Interviewer: The target is NrdH-redoxin, a small bacterial redox protein, and the binder is a nanobody.

Target sequence: MNDLVYPKILMYSRSFCSDCVRSKAFLDNNNIPYTEINILEDTKAQEKVISLNNGRATVPTIIINNSQKKIILSEPTDAELAKAISKLSLD

Starting nanobody sequence: EVQLVESGGGLVQTGDSLRLSCAASGSTFLILAMAWFRQAPGKQRELVARVIYEEGTDYADFAKVRFTISRDTAKQTVYLQMSSLRPEDTAVYYCAVVEAIHRYWGQGTQVTVSS

Co-folded model of the target and the binder:
Amino acid sequence: MNDLVYPKILMYSRSFCSDCVRSKAFLDNNNIPYTEINILEDTKAQEKVISLNNGRATVPTIIINNSQKKIILSEPTDAELAKAISKLSLD
Amino acid sequence: EVQLVESGGGLVQTGDSLRLSCAASGSTFLILAMAWFRQAPGKQRELVARVIYEEGTDYADFAKVRFTISRDTAKQTVYLQMSSLRPEDTAVYYCAVVEAIHRYWGQGTQVTVSS
Repeated sequence: MNDLVYPKILMYSRSFCSDCVRSKAFLDNNNIPYTEINILEDTKAQEKVISLNNGRATVPTIIINNSQKKIILSEPTDAELAKAISKLSLD
Repeated sequence: EVQLVESGGGLVQTGDSLRLSCAASGSTFLILAMAWFRQAPGKQRELVARVIYEEGTDYADFAKVRFTISRDTAKQTVYLQMSSLRPEDTAVYYCAVVEAIHRYWGQGTQVTVSS
């Protein structure tokens, strides 16, 4: 049985996505681990992103979760991303 | 590894003010958030206030009017200015810091408010 690493961060992304590059740079520069799934290479991931975004394949879509709560962000600013991470790390 | 040193607690009377300080040291990466929590005897630890990257702040409902959180980024220090203190504010106050996805806690500082 897998234990959750808190918070866990999953990014749905694609090629040629400037907002994806910005969010990845923020996470990388601050040593914040995440899993990236390129929706152009994973049909199920693309379907998931579309279901989360009212029919649009909006990227980056970032899911942040801990054992109690989940926050889903679509095209967040670095401040919005940091706020979500800090809330779930402090929760 | 982040280390936290809290100060400023003590025994005060109803209506008094106190300023808590928490200095962080040893960070390698950006501190994404700094926060104050409190725990009264027999109760769960609860958020008082937090300061988030690029100066966002959140307050618990009980703290919105009487407490102010602030951050001195150069000193990596977070403050909690508490005004109009009441006996129900009596608790151990804990500093918390988020660096990357790691959460660090201070040892706590006692605040006691007498009638």

Where is the site?

Designer: It spans the target's helix from D78 to L90, a second helix carrying F26 and N30, and nearby loop residues such as P7, N31 and P33. Numbering is sequential along each chain, with no antibody scheme, and mutations are always in the binder. Every structure and binding outcome here is a model's prediction, not a measurement.

Interviewer: Would you expect D58→I with R103→G to destabilise the complex?

Designer: Yes, it is likely destabilised, and no reliable pose emerges. D58 in CDR2 only grazes target K87, while R103 in CDR3 hydrogen-bonds to the backbone of target S89 and rests against L90. Glycine can do neither, though the two mutations' effects can't be separated.

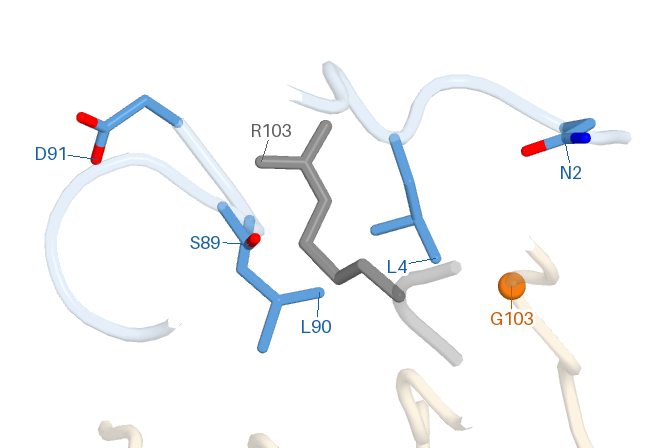
R103→G near target S89, L90 and D91, with the old side chain gray, the new one orange and target residues blue. These views use one predicted model apiece and draw its polar contacts as dashes; the text follows the consensus of the predictions, so the two can differ.

Interviewer: Weaker or stronger: the binder with L32→Y and R50→Y?

Designer: Much weaker, by prediction, with no convincing pose. L32 in CDR1 lies against target I85, and R50 in CDR2 against target K87 and L90. Rigid aromatic rings may not fit where those more pliable side chains sit.

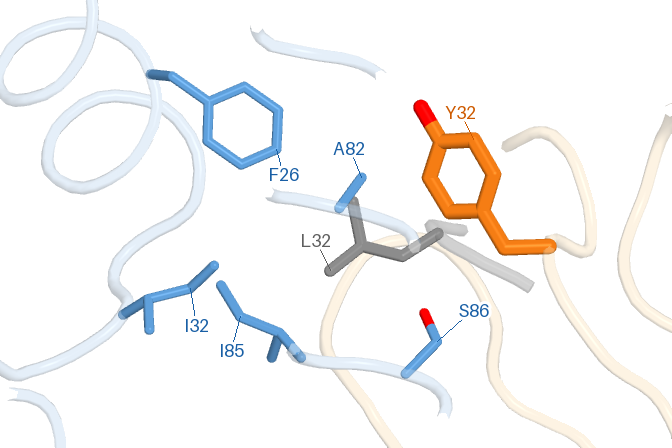
L32→Y beside target F26, I32, A82, I85 and S86.

Interviewer: Does L30→V with A96→K favour or disfavour binding?

Designer: It is predicted to disfavour binding heavily, and the model cannot place the binder with confidence. L30 in CDR1 contacts target N30, and A96 at the base of CDR3 brushes target L90. Valine shortens the reach, while lysine brings bulk and charge toward a hydrophobic residue. Either could hurt.

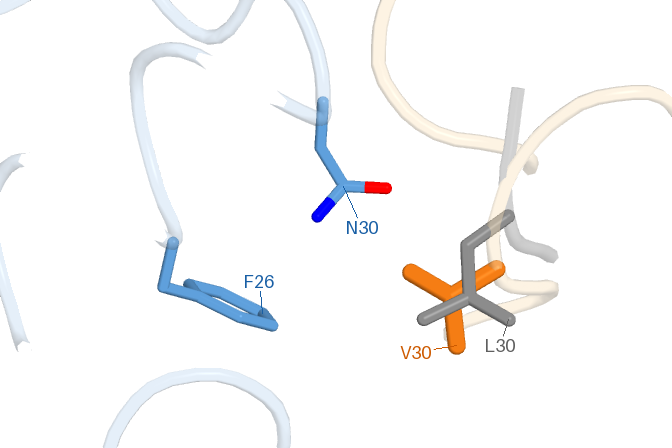
L30→V beside target F26 and N30.

Interviewer: How does A96→M alone affect the favourability of binding?

Designer: Predicted favourability goes down, and the pose becomes uncertain. Methionine is hydrophobic, so it should suit target L90 chemically. Together with the lysine candidate, this suggests there is little room for a long side chain here.

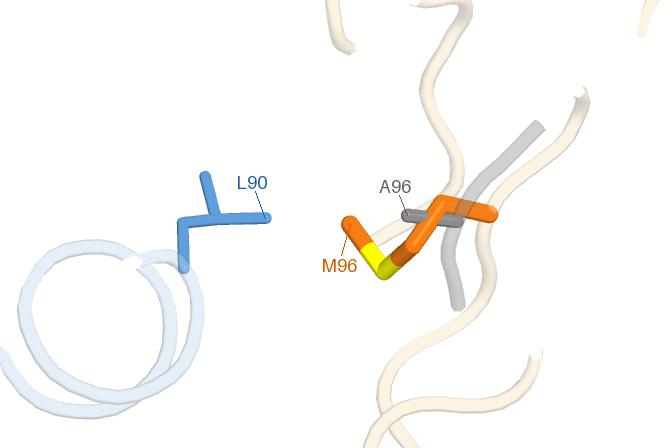
A96→M next to target L90.

Interviewer: Does the F29→M candidate retain, exceed or fall short of the binding of the running best?

Designer: It is predicted to fall short, without a dependable pose, so the starting design remains the running best. F29 in CDR1 lies against target N30 and N31. A flat ring may cover those asparagines better than a flexible chain does.

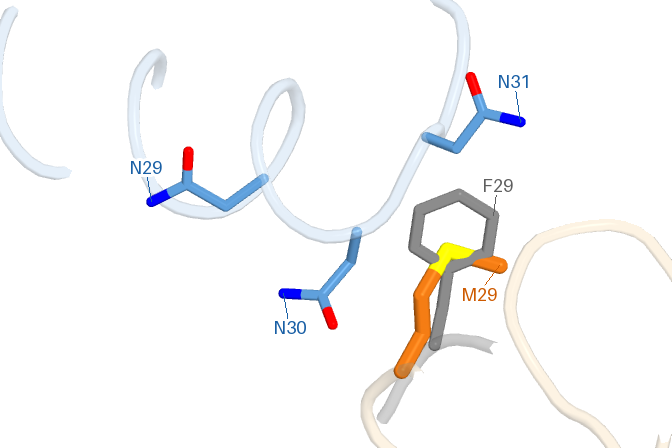
F29→M beside target N29, N30 and N31.

Interviewer: Could D58→E with H102→R boost affinity?

Designer: Yes, it likely does, and this becomes the running best. Where aspartate hardly reaches target K87, the longer glutamate forms salt bridges with K83 and K87. Position 102 has no stable contact before or after. In CDR3, I101 gains a backbone hydrogen bond to target S89 and R103 one to the backbone of target L90, while binder A35 loses touch with L90. The salt bridges are a plausible cause, but neither mutation is tested alone.

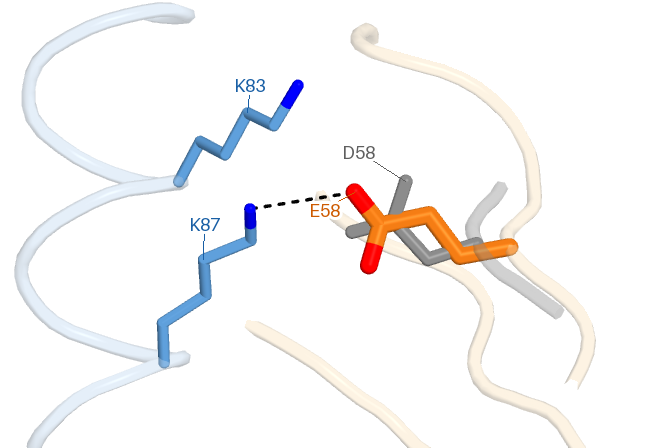
D58→E with target K83 and K87.

Interviewer: Would you expect E54→V, E55→Y and I101→M to destabilise the complex?

Designer: Yes, it is likely less stable, despite new contacts. V54 settles against target A79, Y55 contacts and hydrogen-bonds to target K83, and M101 spreads from target P7 and P33 onto Y6, I9 and I32. However, the backbone hydrogen bond from position 101 to target S89 goes, as does the bridge from E58 to target K87. Those losses may outweigh the extra packing.

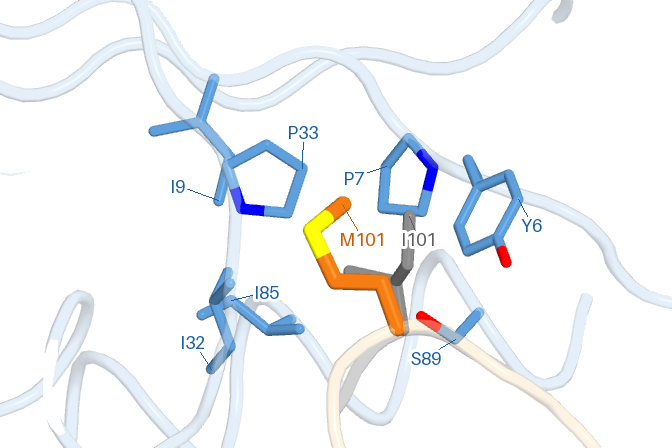
I101→M among target Y6, P7, I9, I32, P33, I85 and S89.

Interviewer: Weaker or stronger with L30→N and E55→V?

Designer: The prediction is far weaker, with no trustworthy pose. In the running best, L30 nestles against target F26 and N30, and its backbone hydrogen-bonds to N30. E55 in CDR2 has no lasting contact. That casts suspicion on the polar replacement for leucine, without proving it responsible.

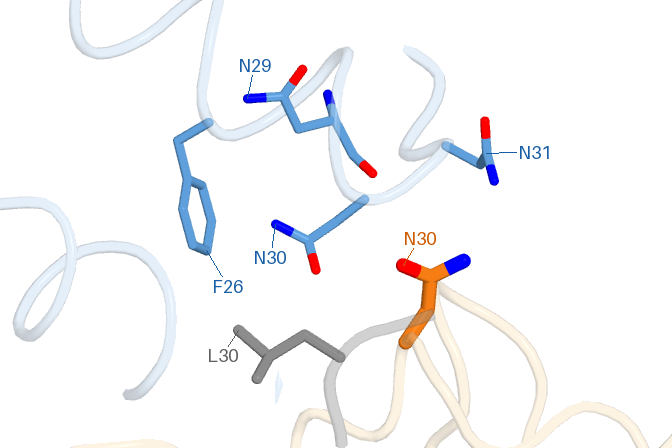
L30→N near target F26, N29, N30 and N31.

Interviewer: Does E55→P favour or disfavour binding?

Designer: It strongly disfavours predicted binding, although neither residue holds a contact with the target. Binder I52 picks up target S86, but E58 loses its bridge to target K83, and I101 loses both target P7 and its hydrogen bond to S89. Proline restricts the backbone, so it may reshape CDR2 and shift the whole binder.

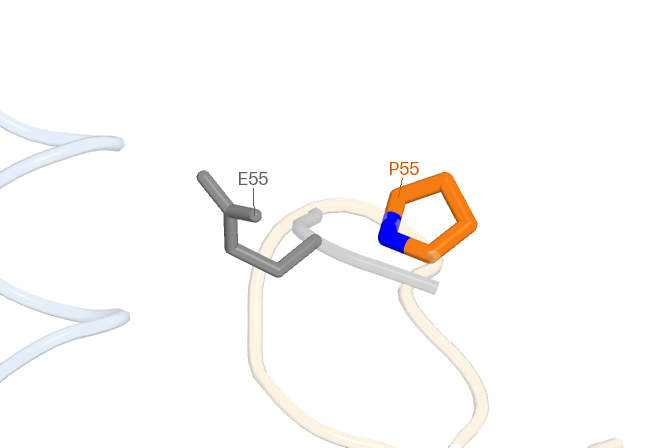
E55→P, with the old binder laid onto the new pose and no target residue close enough to draw.

Interviewer: What do R50→L, E58→S and A96→S do to the favourability of binding?

Designer: It drops sharply in the prediction, and no clear pose remains. In the running best, R50 only skims target K87 and L90, and A96 skims L90. Serine cannot replace the salt bridges from E58 to target K83 and K87, which is the most obvious loss of the three.

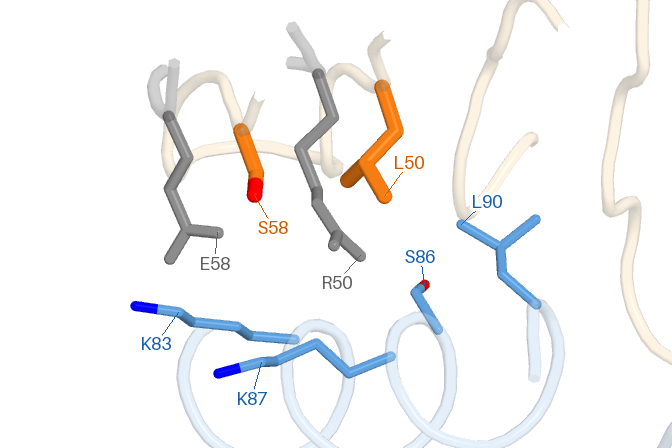
R50→L and E58→S near target K83, S86, K87 and L90.

Interviewer: Does L30→S with E55→V retain, exceed or fall short of the running best?

Designer: Its predicted binding falls far short, and the model settles on no pose. Serine is too small to reproduce leucine's packing against target F26 and N30. But E55, which has no firm contact, again changes alongside it, so the blame is unresolved.

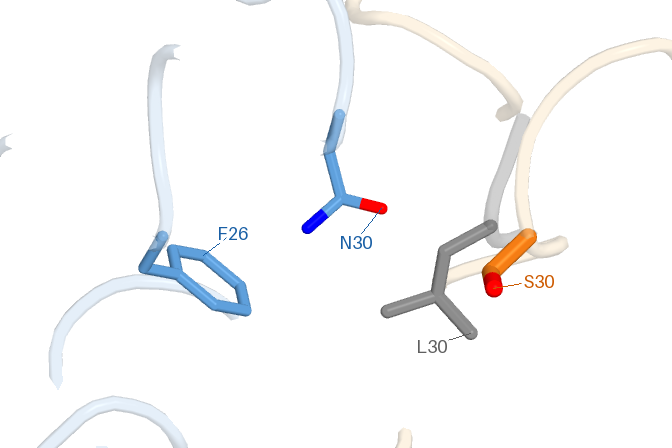
L30→S near target F26 and N30, with the candidate laid onto the earlier design's pose.

Interviewer: Could Y53→V, E54→L and A100→S boost affinity?

Designer: Yes, binding likely improves, and all three carry forward into the running best. In CDR2, V53 gives up tyrosine's packing on target F26 and A82, keeping only a light touch on A82. L54 lies against target D78 and A79, whereas glutamate just grazes A79 and puts a negative charge near D78. In CDR3, S100 turns alanine's glancing contacts into a hydrogen bond with the backbone of target N31. The credit belongs to the set.

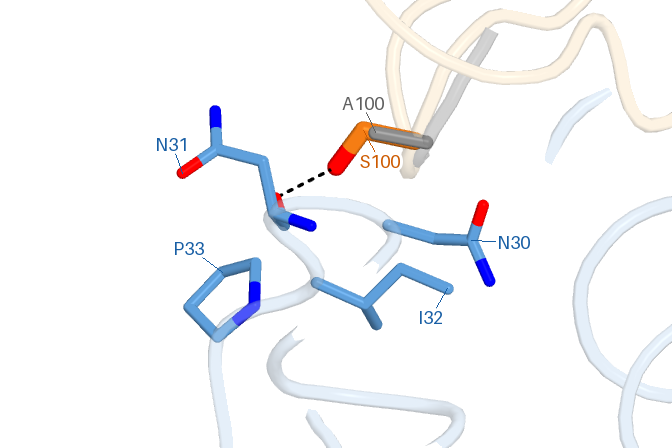
A100→S beside target N30, N31, I32 and P33.

Interviewer: Would you expect L30→S alone to destabilise this complex?

Designer: Yes, it is likely destabilised. Leucine sits against target N30, whereas serine scarcely reaches it. Neighbouring F29 also loses that asparagine, though binder I52 gains target A82. With the mutation isolated, side-chain reach at position 30 appears to matter.

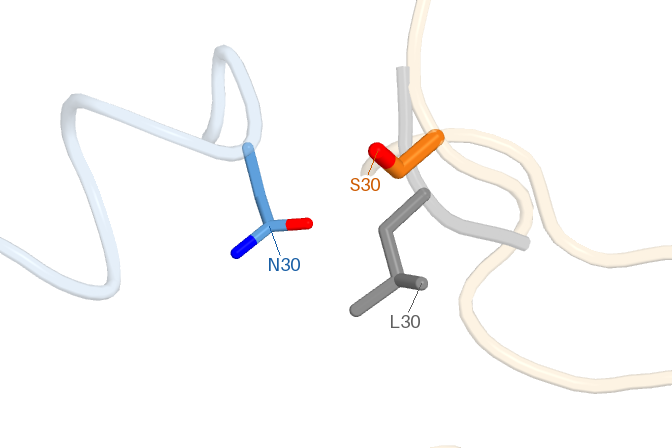
L30→S next to target N30.

Interviewer: Weaker or stronger with L30→Q, V53→L and L54→F?

Designer: Neither: predicted binding is about level, and the running best stays. Q30 swaps packing for a hydrogen bond to target N30, L53 only brushes target A79 and A82, and F54 covers target D78 and A79 as leucine does. A long polar residue may therefore serve at position 30, unless the mutations offset one another.

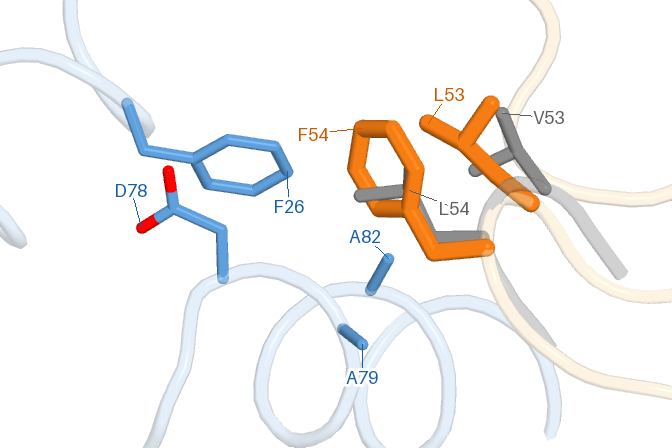
L54→F and V53→L near target F26, D78, A79 and A82.

Interviewer: Does L30→T with V53→Y favour or disfavour binding?

Designer: The model has it disfavouring binding. T30 trades leucine's packing for side-chain and backbone hydrogen bonds to target N30, and Y53 regains target F26 and A82. Those contacts look useful and don't explain the decline, though threonine is another short residue at position 30.

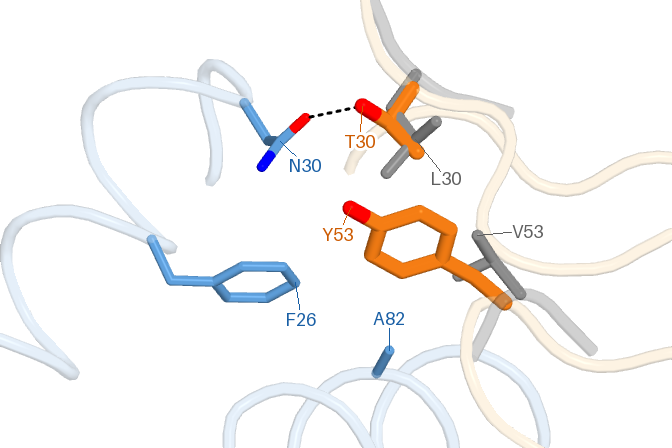
V53→Y and L30→T near target F26, N30 and A82.

Interviewer: How is the favourability of binding affected by F29→L, L54→M and S100→G?

Designer: It goes down steeply in the prediction. L29 keeps target N31 but loses N30, M54 keeps target A79 but loses D78, and G100 cannot make serine's hydrogen bond to target N31. I101 also loses its bond to target S89. Binder E55 gains a salt bridge to target K83, and R103 gains hydrogen bonds to the backbone of target D3 and S89, but these apparently don't compensate.

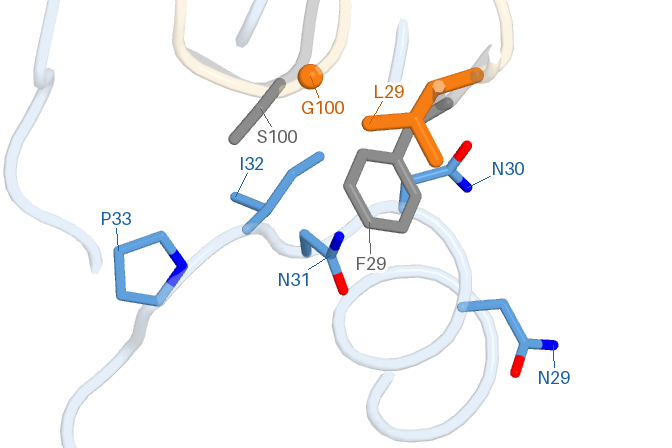
S100→G and F29→L beside target N29, N30, N31, I32 and P33.

Interviewer: Does E55→V alone retain, exceed or fall short of the running best?

Designer: It exceeds it in predicted binding and is kept. By now E55 rests against target K83, and valine holds that contact while adding A79. Binder I52 gains target A82 and S86, although F29 loses target N30. A compact hydrophobic residue seems to suit alanine and lysine's hydrocarbon stem. This points to position 30 as the trouble in the earlier pairs containing E55→V, though their background differs.

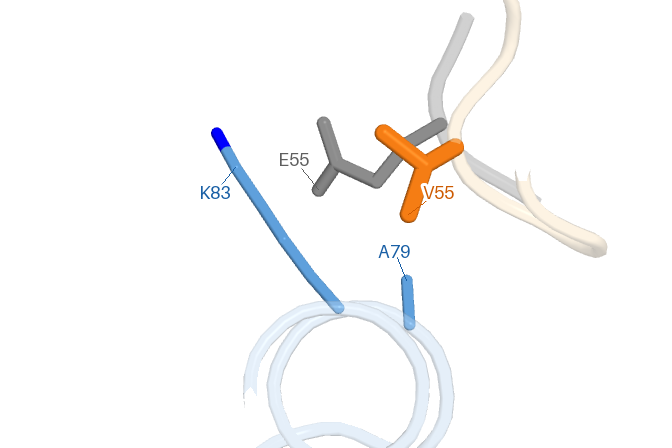
E55→V against target A79 and K83.

Interviewer: Which design is best overall?

Designer: That candidate, which carries Y53→V, E54→L, E55→V, D58→E, A100→S and H102→R. It is predicted to bind far better than the start, with moderate confidence in its interface.

Final sequence: EVQLVESGGGLVQTGDSLRLSCAASGSTFLILAMAWFRQAPGKQRELVARVIVLVGTEYADFAKVRFTISRDTAKQTVYLQMSSLRPEDTAVYYCAVVESIRRYWGQGTQVTVSS

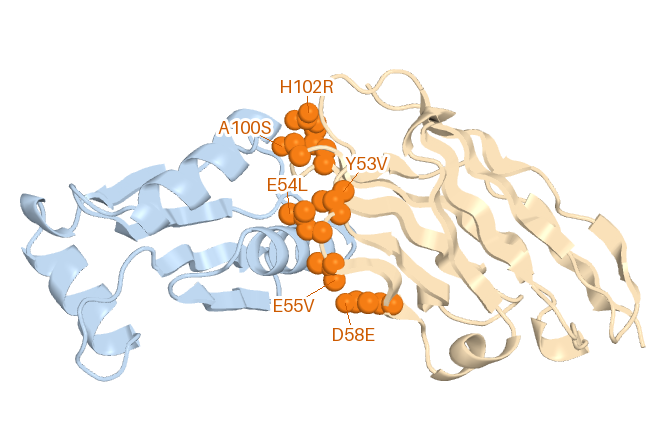
The whole final complex, with the target pale blue, the binder pale orange and side chains that differ from the start as orange spheres.

Interviewer: So what does this target want from a binder?

Designer: The predictions favour hydrophobic cover along the target's D78 to L90 helix. Binder I52, L54 and V55 cover its early turns, L32 meets target I85, and binder A35, F37 and V98 gather around target L90. They also favour a long acidic residue at binder position 58, which in the final design bridges to target K83.

Around target N30 and N31, they favour an aromatic ring at binder position 29, leucine or possibly glutamine at 30, and a small hydrogen-bond donor at 100. Binder I101 packs against target Y6, P7 and P33 and bonds through its backbone to S89, R102 leans on target Y6, and R103 bonds to the backbone of target L90 and D91.

They disfavour short side chains at binder position 30, long ones at 96 and proline at 55. Tyrosines at 32 and 50 and glycine at 100 or 103 also look risky, though each appears only in combination. Added contacts are no guarantee of better predicted binding, especially when existing salt bridges or backbone hydrogen bonds are lost.